# Designing a minibinder against a DUF2442 domain-containing protein

The target is a DUF2442 domain-containing protein from Piscirickettsiaceae.

Target sequence: MWHFNEIVQADYRGDYRFYIAYDDGIAGQVDLNYYLEKGRVFEPLKDKAFFAQAKVECGTLIWPNEADIAPETLYEKVVAQMQKVAEPVFGYKV

Starting binder sequence: SELEELYREAREQAGEGLEYGSGDAEEFLEENDRTAEVLRRYRRSPRLEDRPEILLELARVLYEQVRESPRYAADALGYAYRASRRIEKKLAQ

The predicted pose of the binder on its target:
Amino acid sequence: MWHFNEIVQADYRGDYRFYIAYDDGIAGQVDLNYYLEKGRVFEPLKDKAFFAQAKVECGTLIWPNEADIAPETLYEKVVAQMQKVAEPVFGYKV
Amino acid sequence: SELEELYREAREQAGEGLEYGSGDAEEFLEENDRTAEVLRRYRRSPRLEDRPEILLELARVLYEQVRESPRYAADALGYAYRASRRIEKKLAQ
């Protein structure tokens, strides 16, 4: 049903945003503001300098304190951003 | 793998559109007595190669909780899955 696509690139885009690209070619910019309130591990992310230090490890976006976001959840966000353009073949329909 | 299958099934039960990540997962694991005990064993394990089996045990305990706490249990299972993948990559090096 859903799949385990892996993140291959993440680029900081200011504030609490990242450009995220997946191994199947799906890519887009996402706002991660939502996660700032989602637990003690995410509190350091409120500091934009720390937030910007995220990197890709094993297909996952991860911060230096080992906070991470499920890549399948970010995939859903990237796909949702693309729904404004077309209905390409994805794991989800718009 | 069994851990991957448990996570996939838990995620399907919890539904789409949820904001999964390590935040609520860590709190859930520490506040539940069974998962907290397994997590402590995982963290204390001196050999990296033994840790994936402990994470699978954690996943099995979490899967039992999916019906009552689908959002939190699925999130915590994802945490265990991602940790196991990172360890297996390190071991393959």

All structures and binding effects described here are computed predictions, not measurements.

## Trial 1

With the starting binder as the baseline, what does E30D in helix 2 do?

Prediction: It ranks far worse. Binder Glu30 forms a salt bridge with target Arg40, but the variant has no reliable placement on the target. Aspartate keeps the charge, so its shorter reach may be the problem.

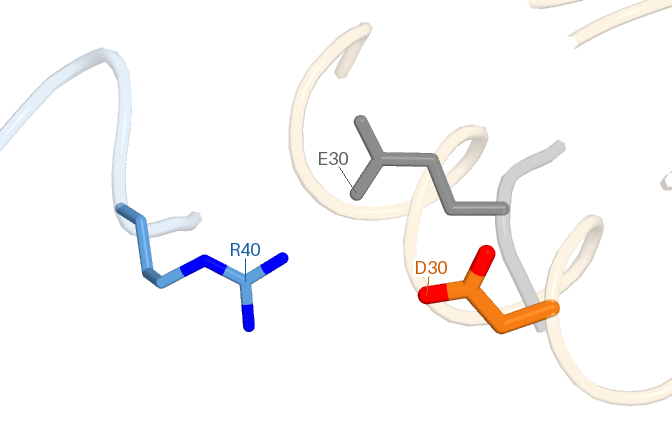
E30D, overlaid on the baseline, near target Arg40, with old side chains gray, new ones orange and target residues blue. Throughout, dashed lines are the polar contacts of just the one model drawn; the text goes by what most predictions agree on, which may be fewer bonds.

## Trial 2

How does E30S fare at the same position?

Prediction: This also ranks far worse, and no dependable binding mode emerges. Serine is short and neutral, so it cannot reproduce the salt bridge to target Arg40. Glu30 stays.

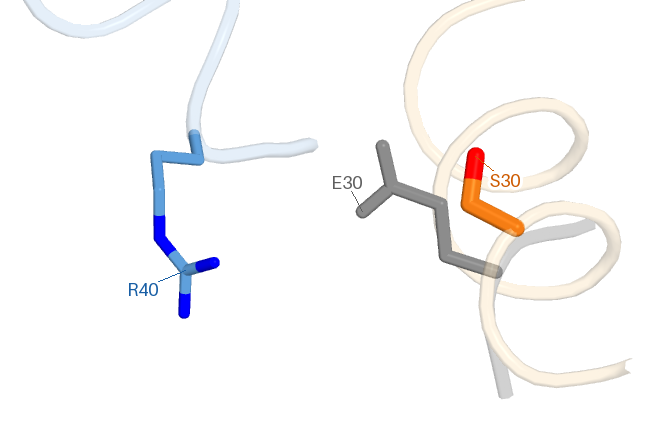
E30S near target Arg40.

## Trial 3

What follows from R8E in helix 1 with S22E and D24S in helix 2?

Prediction: The trio ranks far worse, its position uncertain. In the baseline, binder Arg8 rests against target Trp2, Ser22 hydrogen-bonds to target Asp68, and Asp24 pairs backbones with target Lys38. Glutamate could repel Asp68, though no swap is isolated.

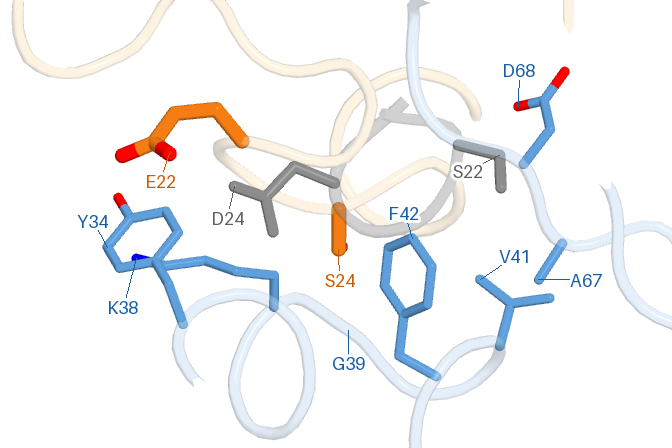
S22E and D24S, overlaid on the baseline, near target Lys38, Ala67 and Asp68.

## Trial 4

Does E27D in helix 2 change the ranking?

Prediction: It ranks about the same. Binder Glu27 hydrogen-bonds to the backbone of target Arg40, whereas Asp27 forms a salt bridge with that residue. The exchange appears even, and the baseline stands.

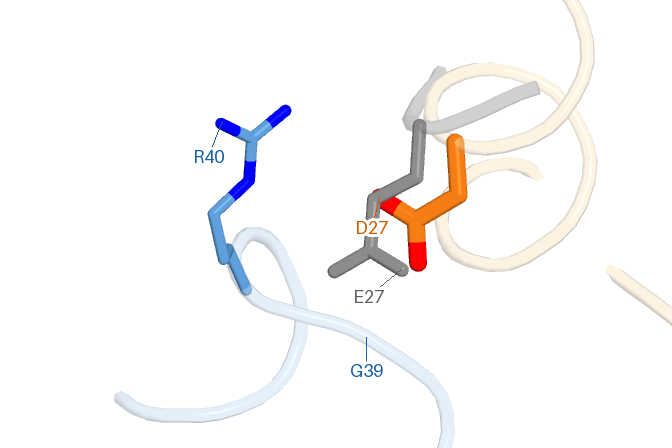
E27D near target Gly39 and Arg40.

## Trial 5

What about R11W and E12V in helix 1, plus R82Y in helix 5?

Prediction: The result ranks far worse and cannot be docked with confidence. Originally, binder Arg11 lies against target Glu72, Arg82 forms a salt bridge with target Asp68, and Glu12 has no stable contact. Removing positive charges beside acidic partners is a plausible cause.

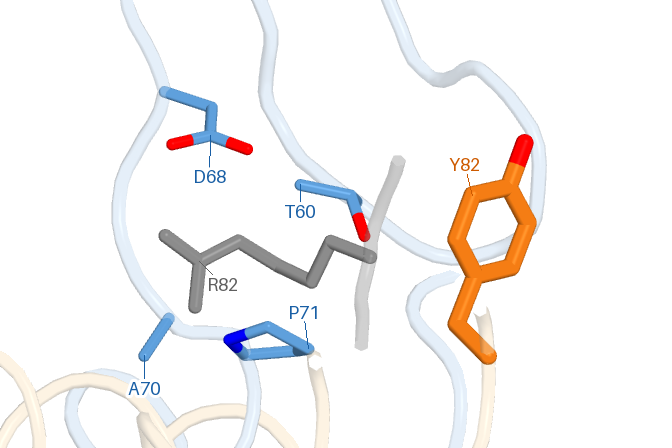
R82Y, overlaid on the baseline, near target Thr60, Asp68 and Ala70.

## Trial 6

How do the loop swap E16P, D24E in helix 2 and Y63R in helix 4 compare?

Prediction: Together they rank better and become the baseline. Binder Glu24 keeps the backbone bond to target Lys38 and adds packing against it, perhaps through its extra length. Pro16 grazes target Glu76, where Glu16 had no lasting contact, and may stiffen the loop. Position 63 stays off the interface. The credit cannot be divided.

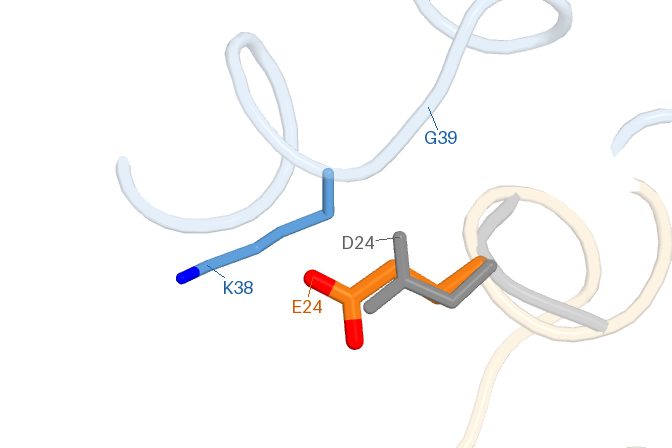
D24E near target Lys38 and Gly39.

## Trial 7

What happens with Y7V, E30Q and R85K, in helices 1, 2 and 5?

Prediction: The combination ranks far worse, without a trustworthy complex. Baseline Tyr7 touches target Phe4 and hydrogen-bonds to target Glu72, which valine's side chain cannot do. Glutamine removes the charge facing target Arg40. Lysine may not bridge target Glu6 and the Cys58 backbone as binder Arg85 does. Any of these could matter.

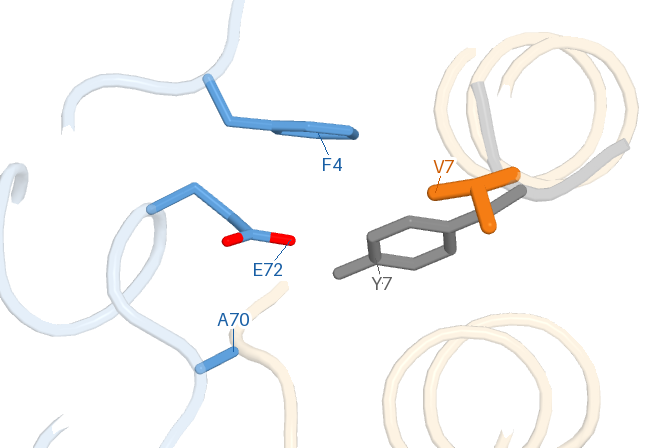
Y7V, overlaid on the baseline, near target Phe4, Ala70 and Glu72.

## Trial 8

Where does S22Y land when joined by R82Y and R86N in helix 5?

Prediction: It ranks far worse, and the binding mode is unresolved. Binder Ser22 hydrogen-bonds to the backbone of target Asp68, while Arg82 and Arg86 form salt bridges with its side chain. Adding bulk and removing those charges probably disrupts this cluster.

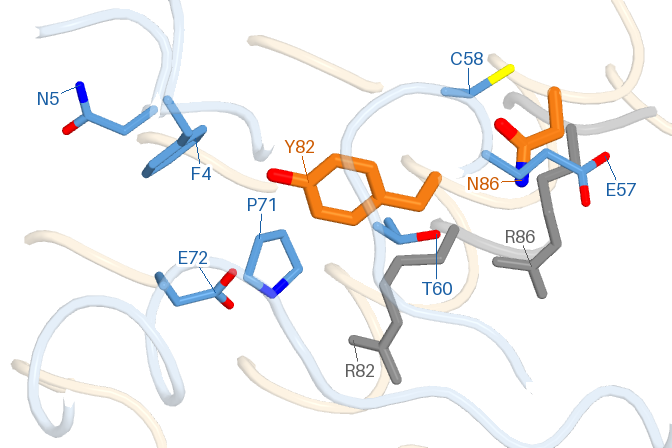
R82Y and R86N with target Glu57, Cys58, Thr60 and Glu72.

## Trial 9

And if S22Y comes with E27T and R85M?

Prediction: This set ranks far worse, with no convincing placement. Binder Glu27 only brushes target Gly39 and Arg40 in this baseline. Likelier explanations are tyrosine crowding target Asp68, or methionine being unable to replace Arg85's salt bridge to target Glu6.

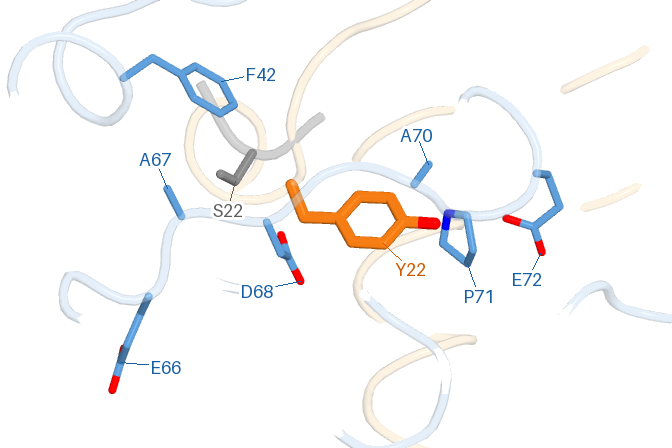
S22Y with target Phe42, Asp68 and Ala70.

## Trial 10

What comes of the loop swaps E19L and G21L, along with S22F?

Prediction: They rank far worse and leave the docking uncertain. Binder Glu19 normally lies against target Tyr34 and pairs its charge with target Lys77. Gly21 skims target Asp68, Ile69 and Ala70, next to Ser22's backbone bonds. Large nonpolar groups may not fit this close approach.

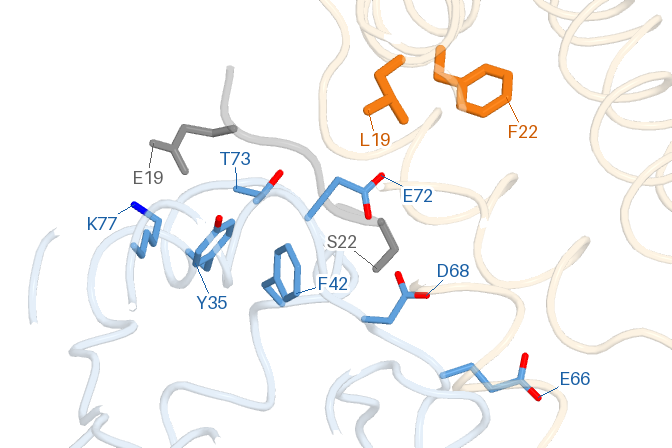
E19L and S22F, overlaid on the baseline, near target Tyr35, Asp68 and Lys77.

## Trial 11

How does E27Q perform alone?

Prediction: It ranks worse. Binder Glu27 lightly touches target Gly39 and Arg40, and Gln27 brushes only Arg40. That small difference explains little, but since aspartate is tolerated in trial 4, negative charge near Arg40 probably helps.

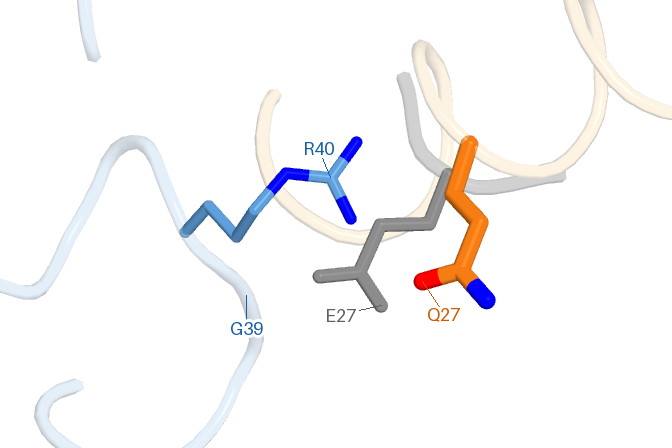
E27Q near target Gly39 and Arg40.

## Trial 12

What is the effect of E9Y in helix 1, L18G in the loop and Y72E in helix 5?

Prediction: This design ranks far better and becomes the baseline. Binder Leu18 only grazes target Thr73 and Glu76, whereas Gly18 hydrogen-bonds to Thr73 through its backbone. Glycine may let the loop settle closer. Binder positions 9 and 72 make no steady contact before or after, but indirect contributions remain possible.

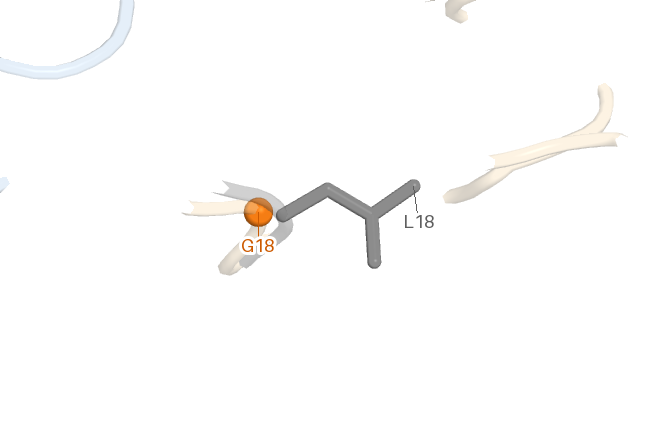
L18G, with no target residue near enough to be drawn.

## Trial 13

How do R8K, G23F and R85Q, in helices 1, 2 and 5, fare?

Prediction: The variant ranks far worse and lacks a credible binding mode. Binder Gly23 sits by target Lys38, Gly39, Val41 and Phe42, where a ring may clash. The other swaps alter Arg8, which rests on target Trp2 and Phe4, and remove the charge Arg85 offers target Glu6. The cause is not isolated.

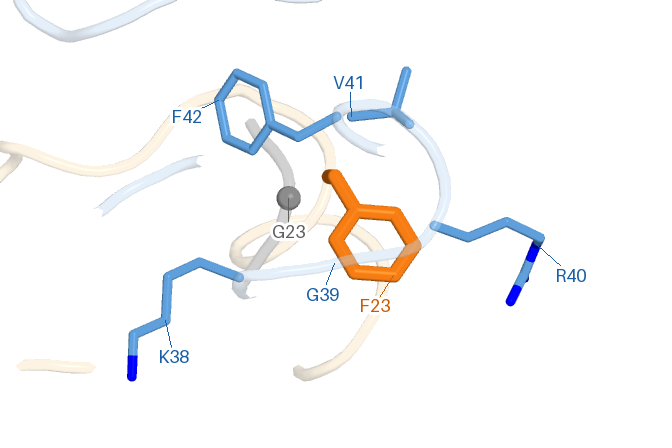
G23F, overlaid on the baseline, near target Lys38, Gly39, Val41 and Phe42.

## Trial 14

What does A83R in helix 5 do?

Prediction: It ranks better and is carried forward. Binder Ala83 has no stable contact, but Arg83 forms a salt bridge with target Asp68 and hydrogen-bonds to the backbone of target Glu66. Binder Ser22 also gains a hydrogen bond to Asp68. A long, positive side chain seems well matched to this acidic loop.

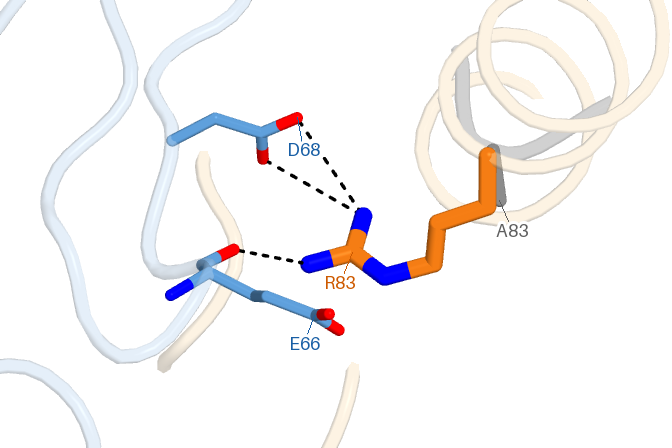
A83R near target Glu66 and Asp68.

## Trial 15

How does the loop swap Y20I compare?

Prediction: It ranks worse. Binder Ile20 keeps Tyr20's backbone bond to target Thr73 but loses the one to target Ala70. Binder Gly17, Gly18 and Ser22 also lose backbone bonds, to target Glu76, Thr73 and Asp68 respectively. Binder Glu27 gains contacts with target Arg40, apparently too little to compensate. Isoleucine's branching near the backbone may distort the loop.

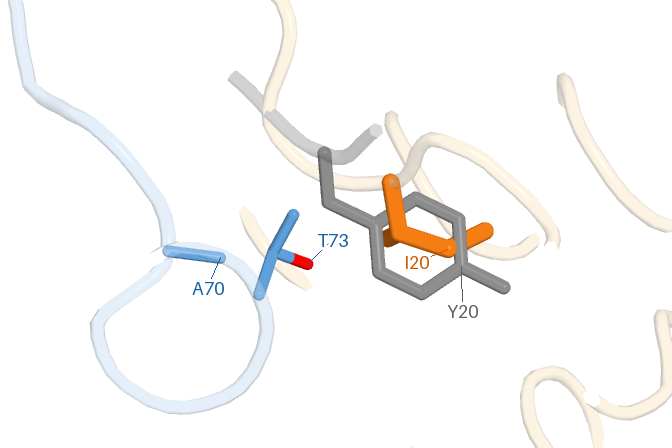
Y20I near target Ala70 and Thr73.

## Trial 16

What results from combining E19M, S22E and E27K?

Prediction: The combination ranks far worse. Binder Met19 lies against target Glu76 and Lys77, without Glu19's salt bridge to Lys77 or hydrogen bond to target Tyr35. Binder position 22 leaves target Asp68 for Tyr35 and Thr73, and position 27 loses its light touch on target Gly39. Backbone bonds from binder Gly18 and Tyr20 vanish too, suggesting that the changed charges displace the loop.

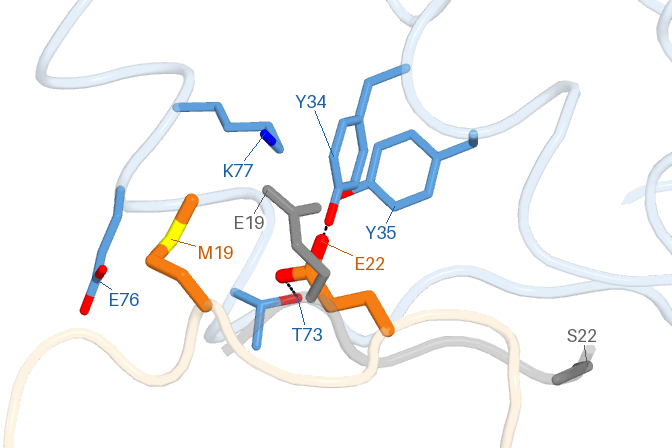
S22E and E19M, with the baseline overlaid on the new pose, near target Tyr35, Thr73 and Lys77.

## Trial 17

What does R86H in helix 5 do?

Prediction: The swap ranks far worse. Binder His86 still touches target Glu57 and Cys58 but lacks Arg86's packing against Ile62 and salt bridge to Asp68. Binder Gly17 and Gly18 also lose their backbone bonds to the target. Histidine, shorter and mostly neutral, seems unable to anchor this region.

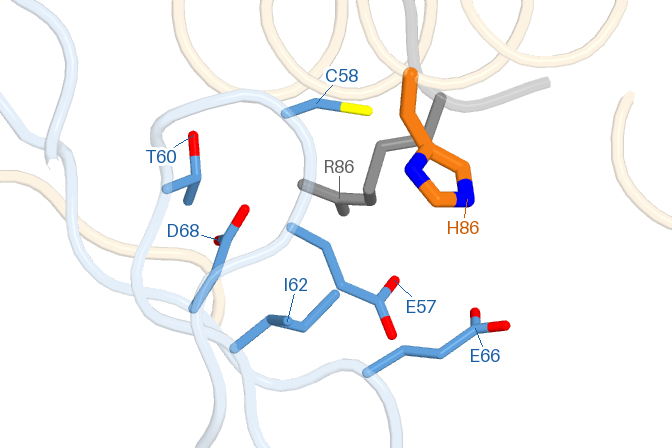
R86H near target Glu57, Cys58, Ile62 and Asp68.

## What the target wants

The best design comes from trial 14 and carries E9Y, E16P, L18G, D24E, Y63R, Y72E and A83R. It ranks far better than the start, with a confidently predicted interface.

Final binder sequence: SELEELYRYAREQAGPGGEYGSGEAEEFLEENDRTAEVLRRYRRSPRLEDRPEILLELARVLREQVRESPREAADALGYAYRRSRRIEKKLAQ

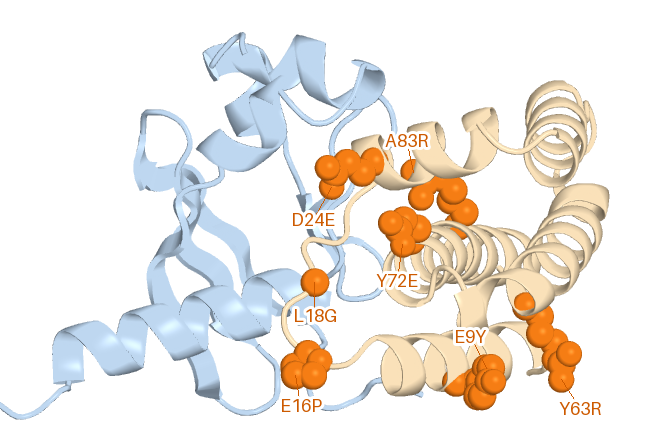
The final complex, with the target pale blue, the binder pale orange and side chains changed from the start as orange spheres.

The predictions favor arginines at binder positions 82, 83 and 86 around target Asp68, with single swaps supporting the last two. Binder Arg85 pairs with target Glu6, while Tyr7 and Arg11 engage target Glu72 and Arg8 rests on target Trp2.

They also favor a close-fitting binder loop and helix 2 tip. Gly17, Gly18, Tyr20, Ser22 and Glu24 make backbone hydrogen bonds to the target, and Glu19 supplies an acid for target Lys77. Near target Arg40, the binder does best with an acid at position 27 and glutamate at 30, although Glu30's salt bridge is not among the final contacts.

The swaps to avoid, by these predictions, are histidine at binder position 86, isoleucine at 20, glutamine at 27 and shorter side chains at 30. Bulk at positions 21 to 23 and an acid at 22 also look unfavorable, though that evidence comes only from combined swaps.